# Minibinder design against a RidA family protein

The target is a RidA family protein from Alphaproteobacteria.

Target sequence: MPDDERVKALFTEWGFSDAVVTGDTVYLSGVVAALRPGETDLKLAYTRAMDRLGIILGRAGVTWDDVVEMTTYHTDIPGQMPTFKEVKHLYVKAPFPAWTAIGITRLVPDNGITEIKLVAKLPKKKDGSGTP

Starting binder sequence: HRPLTPAEKKTKFNMQVALLMIFIDLDSLAYKVEKAYKEEGKPELLELLRRTRASMENVVEMYELVKKIYP

The predicted pose of the binder on its target:
């Protein structure tokens, strides 16, 4: 358990999990897309956030195809949405999750542009009795 | 220690948030390195993983230092 405690130390300090599984439902904590110092290309911030979400999904045993709900919180919908949609289409494919997008004043990191929250469903077991 | 001023509270918060974001990025890197090692088997990836985890520990130490600077 020492390695798990070390790699979770700040999650514990802030009191959140990357994901919580209850029943067949996976609730992900929101991931913030943030611009690095000097960075102006929103695609870079969004790609990093989507990659992080992919890691969390994978650790929970699900994929982007298992996502049923996406909620996004944007600091500037008119300025950000076209780029967000472009990047989102690289990860989120049909059939699409339910999606709510709303505007907000700011995120926990002050360089955050969008926070992305997902809910996924564990697939019904593809047991070995079925065809590959 | 005296209560922090509003400016000091903001400074503490901004530093702690920045450190949390760095920690999360290092966790993502650790995942990618582990995955690459499982797929490729290059022993140098184990050293990269070791260094990544050491960096995460250092970020935790920096976080604790911020708490000491702004108690």
């Amino acid at each position: 358990m020492p390695d798990d405690e070390r790699v979770k130390a700040l999650f514990t300090e802030w009191g959140f999990s990357d994901a919580v599984v209850t029943g067949d439902t996976v609730y992900l904590s929101g991931v913030v897309a943030a611009l690095r110092p000097g960075e102006t290309d929103l695609k870079l911030a969004y790609t990093r956030a989507m990659d992080r979400l992919g890691i969390i999904l994978g650790r929970a045993g699900v994929t982007w195809d298992d996502v049923v709900e996406m909620t996004t919180y944007h600091t500037d919908i008119p300025g950000q949405m076209p780029t967000f949609k472009e990047v989102k289409h690289l990860y989120v494919k049909a059939p699409f999750p339910a999606w709510t997008a709303i505007g907000i004043t700011r995120l926990v990191p002050d360089n955050g542009i969008t926070e992305i929250k997902l809910v996924a469903k564990l697939p019904k077991k593809k047991d070995g009795s079925g065809t590959p | 220690h005296r209560p922090l001023t509003p400016a000091e509270k903001k400074t503490k918060f901004n530093m702690q948030v920045a450190l949390l974001m760095i920690f999360i990025d290092l966790d993502s890197l650790a995942y990618k390195v582990e995955k690459a090692y499982k797929e490729e088997g290059k022993p140098e990836l184990l050293e990269l993983l070791r260094r990544t985890r050491a960096s995460m520990e250092n970020v935790v130490e920096m976080y604790e230092l911020v708490k000491k600077i702004y108690p």

All structures and binding effects described here come from computation, not from measurements at the bench.

## Contacts near target R6 and F11

The first variant makes the substitution E61D in binder helix 2, where the glutamate has no steady contact with the target. It is predicted to bind better. D61 forms a salt bridge with target R6, and binder E57 and V60 gain contacts with the same arginine. The shorter side chain probably holds its charge in a more useful place. This variant becomes the incumbent, the design on which further changes are made.

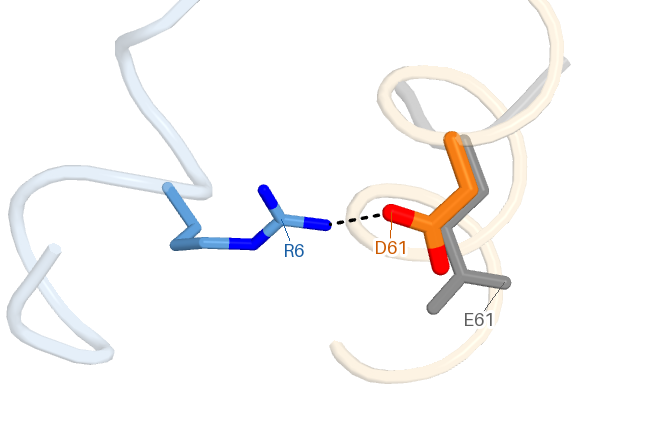
E61D beside target R6, with the old side chain in gray, the new one in orange and target residues in blue. Throughout, dashed lines are the polar contacts of just the one model drawn; some don't hold up in repeat predictions, and the text doesn't count them.

F23M, I24L and D25Y change a stretch of binder helix 1. F23 rests against target V7, K8, L10 and F11, I24 against target F11 and R52, and D25 only grazes target R36. Computed binding goes down sharply. M23 loses K8, L24 keeps its partners, and Y25 reaches target R48. Losing the aromatic ring at 23 may be costly, though the substitutions cannot be separated here.

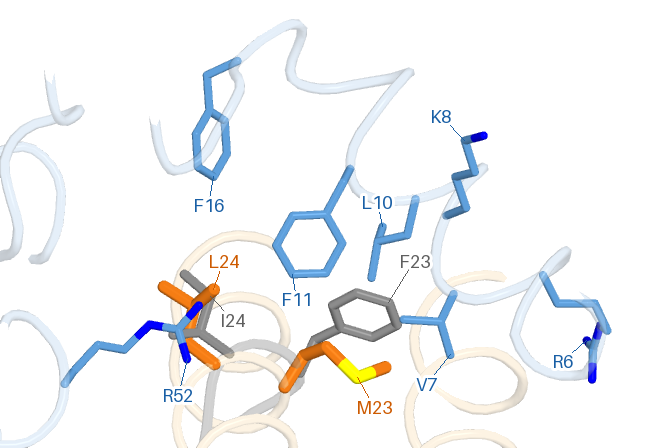
F23M and I24L with target V7, K8, L10, F11 and R52.

The next variant combines N14Y, M21W and F23E. Binder N14 has no stable partner, M21 lies on target P109, and F23 covers the patch from target V7 to F11. By the model, it is much less likely to bind. Y14 gains target R106 and D110, and W21 adds target V32, but E23 retains only L10. A charge on this largely nonpolar patch plausibly outweighs the additions.

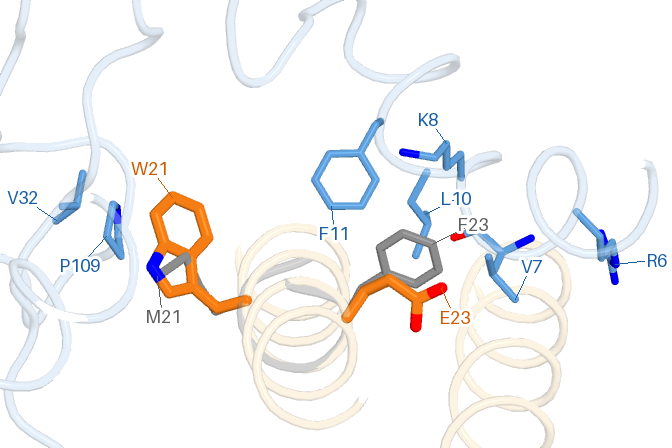
F23E and M21W with target V7, K8, L10, F11, V32 and P109.

## The surface around target R52 and I55, and other sites

F13V, S28Y and Y63V come together. Binder F13 skims target W14, R106 and V108, and S28 hydrogen-bonds to target R52. Binder Y63 leans on target L10 and E13 and hydrogen-bonds to W14. Predicted binding is far worse. V13 makes no steady contact, Y28 lies against R52 and I55, and V63 keeps only L10. The hydrogen bonds from 28 and 63 are both gone, and either loss could matter.

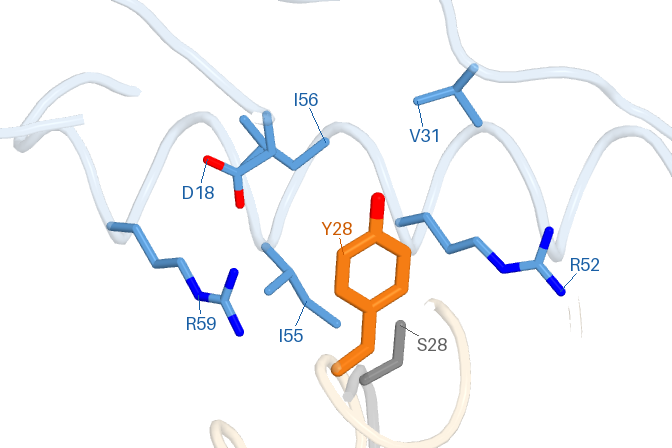
S28Y among target R52, I55 and R59.

S28V alone replaces the binder serine that hydrogen-bonds to target R52. Computed binding falls steeply. The valine touches target R52 and I55 but has no hydroxyl, which suggests that the hydrogen bond is worth more here than extra nonpolar contact.

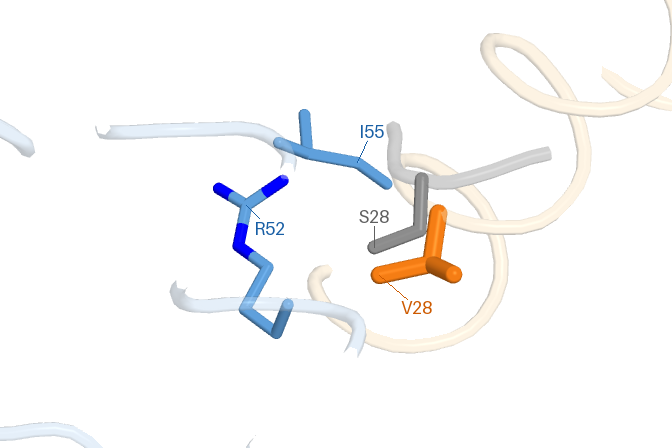
S28V next to target R52 and I55.

Another variant carries K32E, E57L and D61E. Binder K32 brushes target I55, and D61 pairs with target R6. Binder E57 lies against R6, with a backbone hydrogen bond to it, and sits near the like charge of target D3. The variant is predicted to bind worse. E32 still only brushes I55, E61 keeps the salt bridge, and L57 trades R6 for target D4. A looser hold on R6 is one possible cause.

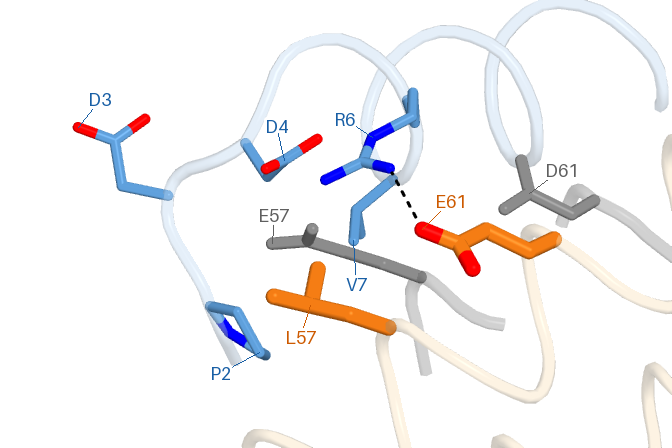
E57L and D61E with target D3, D4 and R6.

N14K, L29K and Y31L all fall in binder helix 1. Neither N14 nor L29 has a steady partner, while Y31 rests on target I55 and R59. The model finds this variant more likely to bind. L31 keeps those partners, and binder K32 now settles against I55. K14 just reaches target D110, whereas K29 sits near the like charge of target R36. The compact leucine may fit better, but no single substitution can be credited from this comparison. All three enter the incumbent.

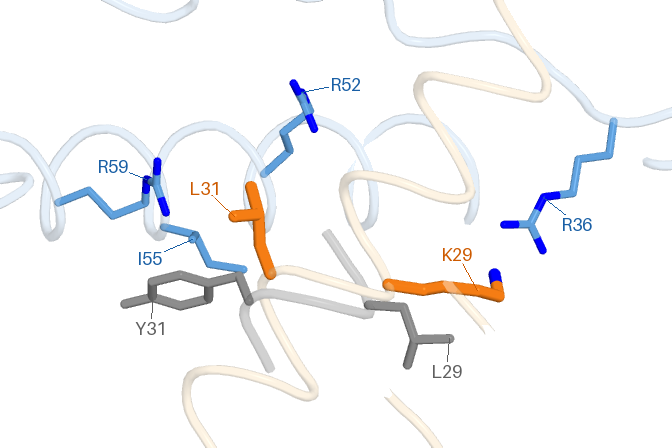
Y31L and L29K with target R36, R52, I55 and R59.

I24T puts a smaller, polar residue where the binder's isoleucine presses against target R52. The predicted loss of binding is large. T24 hardly reaches R52, and binder D27 and L31 lose contact with target F11 and R59, respectively. The isoleucine probably supports the long hydrocarbon part of the arginine and helps seat the helix.

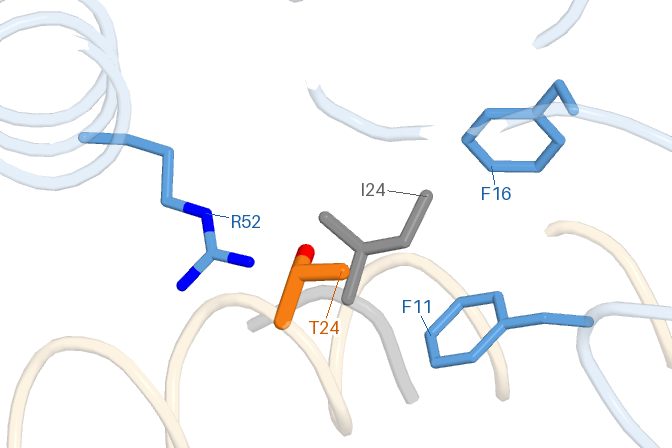
I24T near target F11, F16 and R52.

I22E changes a binder residue with no steady target contact. Computed binding goes up. E22 has no such contact either, so the interface does not explain the gain, although a charged residue may suit an exposed position better. The substitution joins the incumbent.

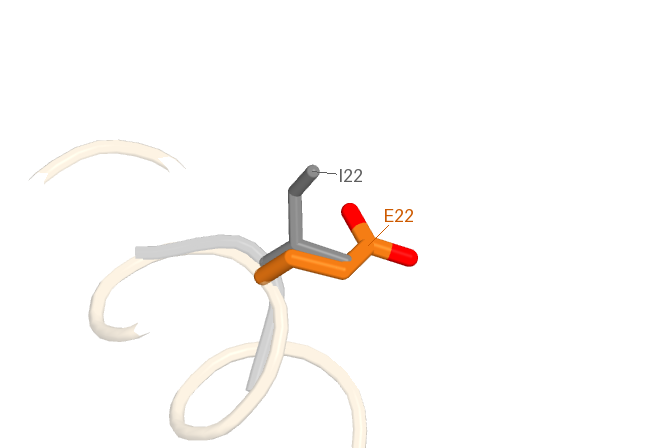
I22E, with no target residue close enough to be drawn.

L31Y restores the starting tyrosine in place of the binder leucine that lies on target I55 and R59. This variant is predicted to bind much worse. Y31 keeps I55 but loses R59, and farther away binder F23, D27 and R53 also lose contacts. The bulky ring may shift the binder, which supports the idea that leucine contributed to the earlier gain.

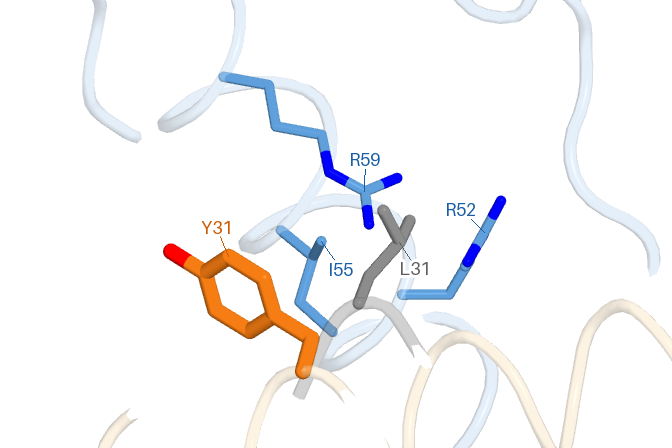
L31Y with target R52, I55 and R59.

## Along the target's first helix

K14S, I24V and V60I form the next variant. In the incumbent, binder K14 now makes a salt bridge with target D110, I24 contacts target R52, and V60 contacts target R6 and A9. Computed binding drops a long way. S14 offers D110 only a hydrogen bond, V24 still meets R52, and I60 loses A9. As with I24T, binder D27 and L31 lose contacts, so shortening residue 24 may be partly responsible.

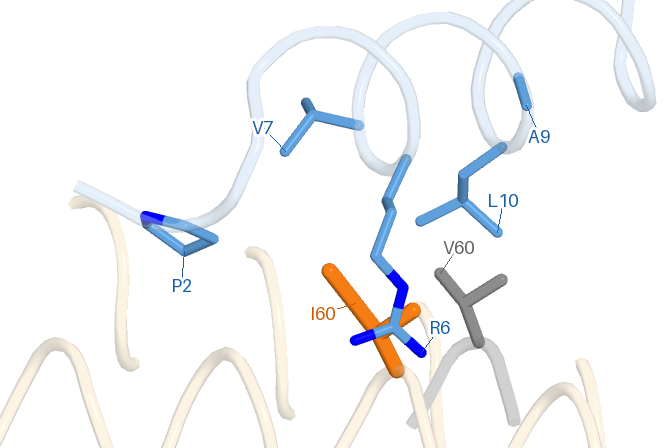
V60I with target R6, V7, A9 and L10.

L20F enlarges the binder residue that sits on target W14. The model rates it less likely to bind. F20 keeps W14 and adds target L10 and F16, so the contacts do not account for the decline. The rigid ring may crowd a space that leucine fills comfortably.

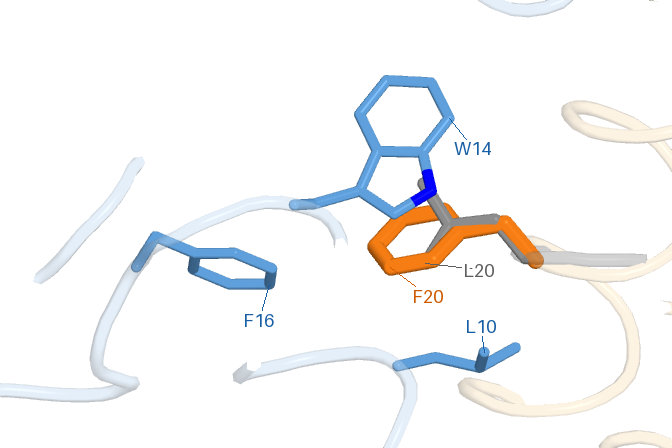
L20F among target L10, W14 and F16.

K32M, M56E and E57K span both binder helices. K32 rests on target I55 and M56 on target V7. Binder E57 touches target P2, hydrogen-bonds to the backbone of D3, and forms a salt bridge with R6. Binding is predicted to be far worse. M32 keeps I55, E56 scarcely reaches V7, and K57 pairs with D3 instead of R6. Likely costs are a charge beside the nonpolar V7 and a positive residue beside R6.

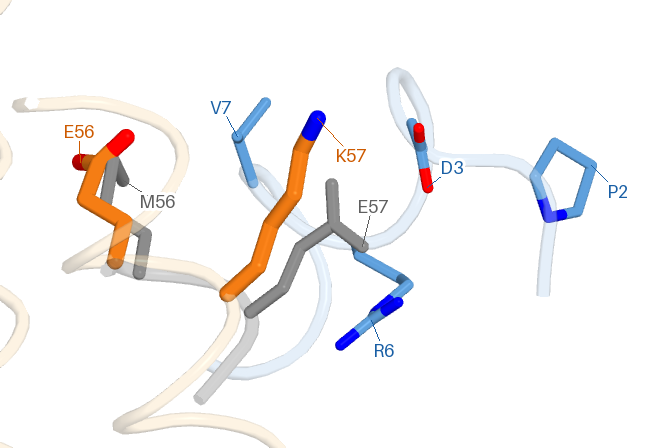
E57K and M56E with target P2, D3, R6 and V7.

F23R swaps the binder ring that covers target V7, K8, L10 and F11 for an arginine. Computed binding is greatly reduced. R23 keeps V7, L10 and F11 and hydrogen-bonds to the V7 backbone, but loses K8. A flexible, charged chain appears to be a poor replacement for a broad nonpolar ring.

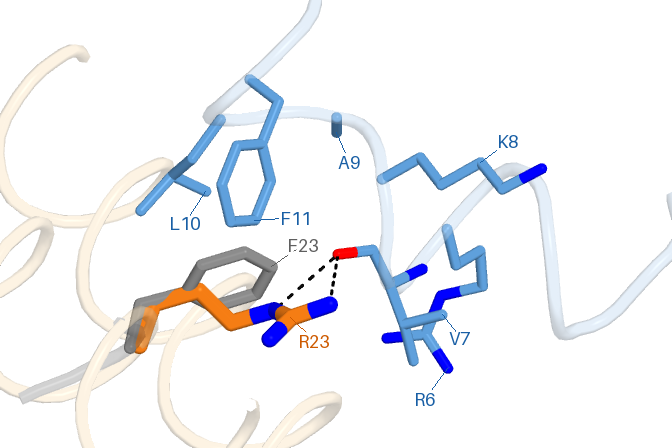
F23R against target V7, K8, L10 and F11.

## Positions facing target V7, R36, R52 and I55

K32V shortens the binder side chain lying against target I55. The variant is predicted to bind worse. V32 makes only glancing contact with I55, so the lysine's long hydrocarbon stem probably provides reach that valine lacks.

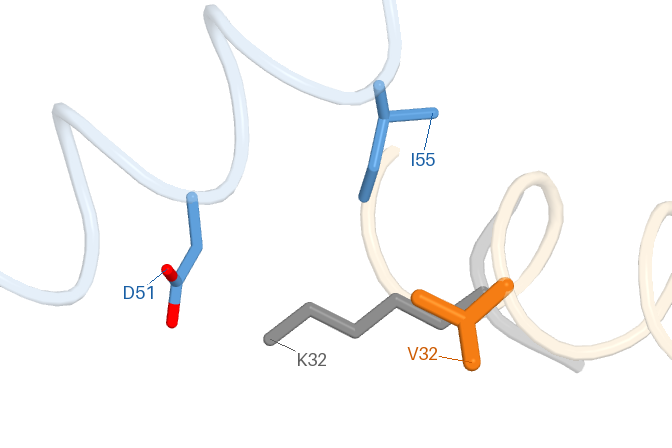
K32V near target D51 and I55.

F23L keeps a nonpolar residue at the binder position facing target V7, K8, L10 and F11. By the model, binding becomes much less likely. L23 loses K8, as M23 and R23 do, and binder D27, R53 and E57 also shed contacts. Hydrophobicity alone seems insufficient, which points to the size and flat shape of phenylalanine.

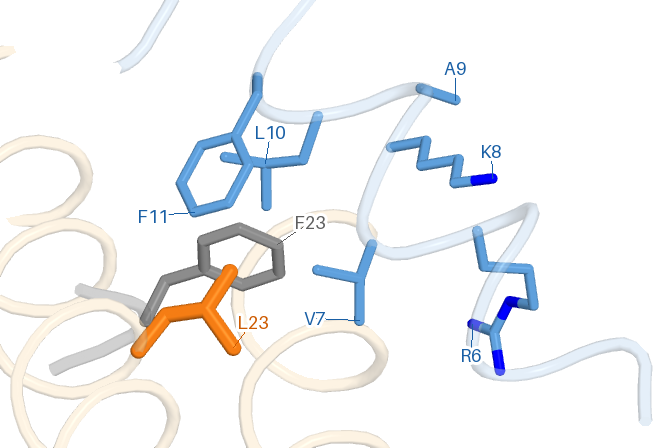
F23L against target V7, K8, L10 and F11.

S28D replaces the binder's hydrogen-bond partner for target R52 with an acid. Computed binding goes down. Despite its complementary charge, D28 makes no salt bridge and only grazes R52. The position seems to depend on the placement of the small serine hydroxyl more than on charge.

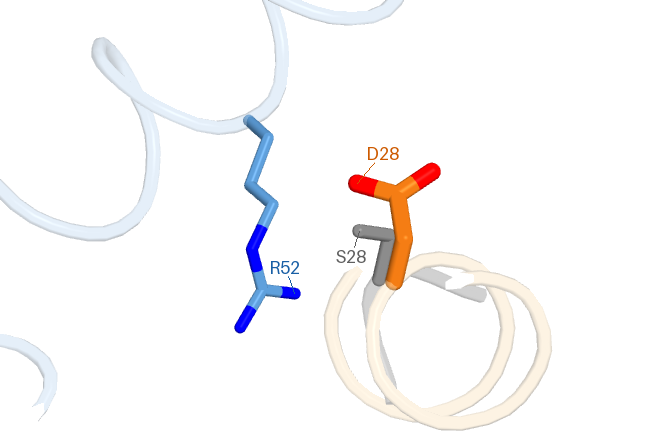
S28D beside target R52.

D25N removes the charge from a binder residue in marginal contact with target R36. Predicted binding is essentially unchanged. N25 has no steady partner, suggesting that the contact contributes little. The incumbent keeps D25.

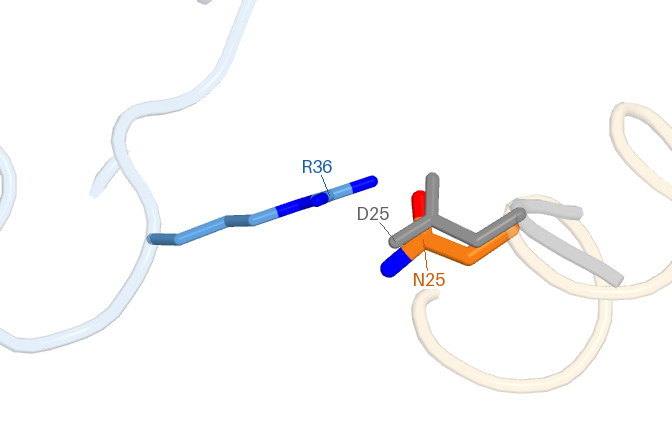
D25N near target R36.

M56A trims the binder methionine that rests on target V7. This variant is predicted to bind far worse. A56 makes no steady contact, binder E57 loses its backbone hydrogen bond to target R6, and binder K32 slips from target I55 to D51. Methionine probably both covers V7 and steadies the surrounding interface.

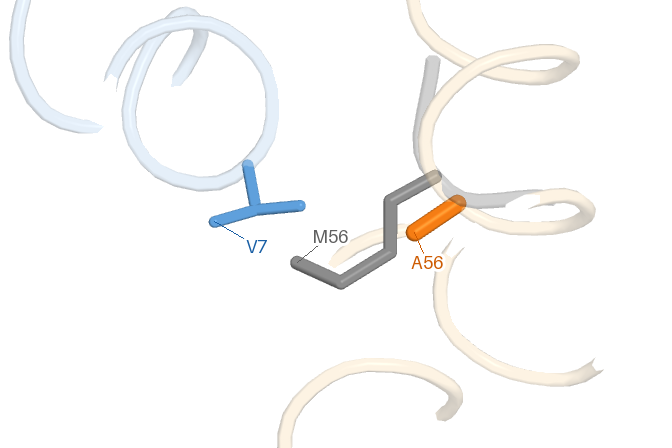
M56A near target V7.

## What the target wants from a binder

The best design overall carries N14K, I22E, L29K, Y31L and E61D. It is predicted to bind far better than the starting design, and its modelled interface is a confident one.

Final binder sequence: HRPLTPAEKKTKFKMQVALLMEFIDLDSKALKVEKAYKEEGKPELLELLRRTRASMENVVDMYELVKKIYP

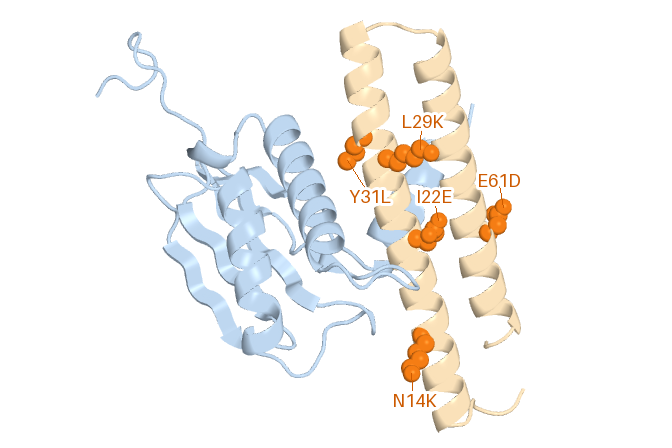
The final complex, with the target in pale blue, the binder in pale orange and side chains that differ from the start as orange spheres.

The predictions favor well-fitted nonpolar cover on the target's first helix. Binder F23 supplies a broad aromatic ring across target V7 to F11, M56 a long nonpolar chain on target V7, and L20 a medium-sized one on target W14. Binder V17, M21 and Y63 extend this surface, though none is varied alone.

Near target R52, I55 and R59, the model favors isoleucine at binder position 24, a small hydroxyl at 28, leucine at 31 and a long side chain at 32. It also favors acids beside target R6, with aspartate preferred at binder position 61, while the evidence for E57 comes only from combined variants. The same caveat applies to binder K14 opposite target D110. Away from the contacts, glutamate is preferred to isoleucine at binder position 22.

The predictions argue against replacing binder F23, shrinking residues 24, 32 or 56, placing aromatic rings at 20 or 31, and giving up the hydrogen bond from S28. Added contacts alone do not reliably improve computed binding against this target.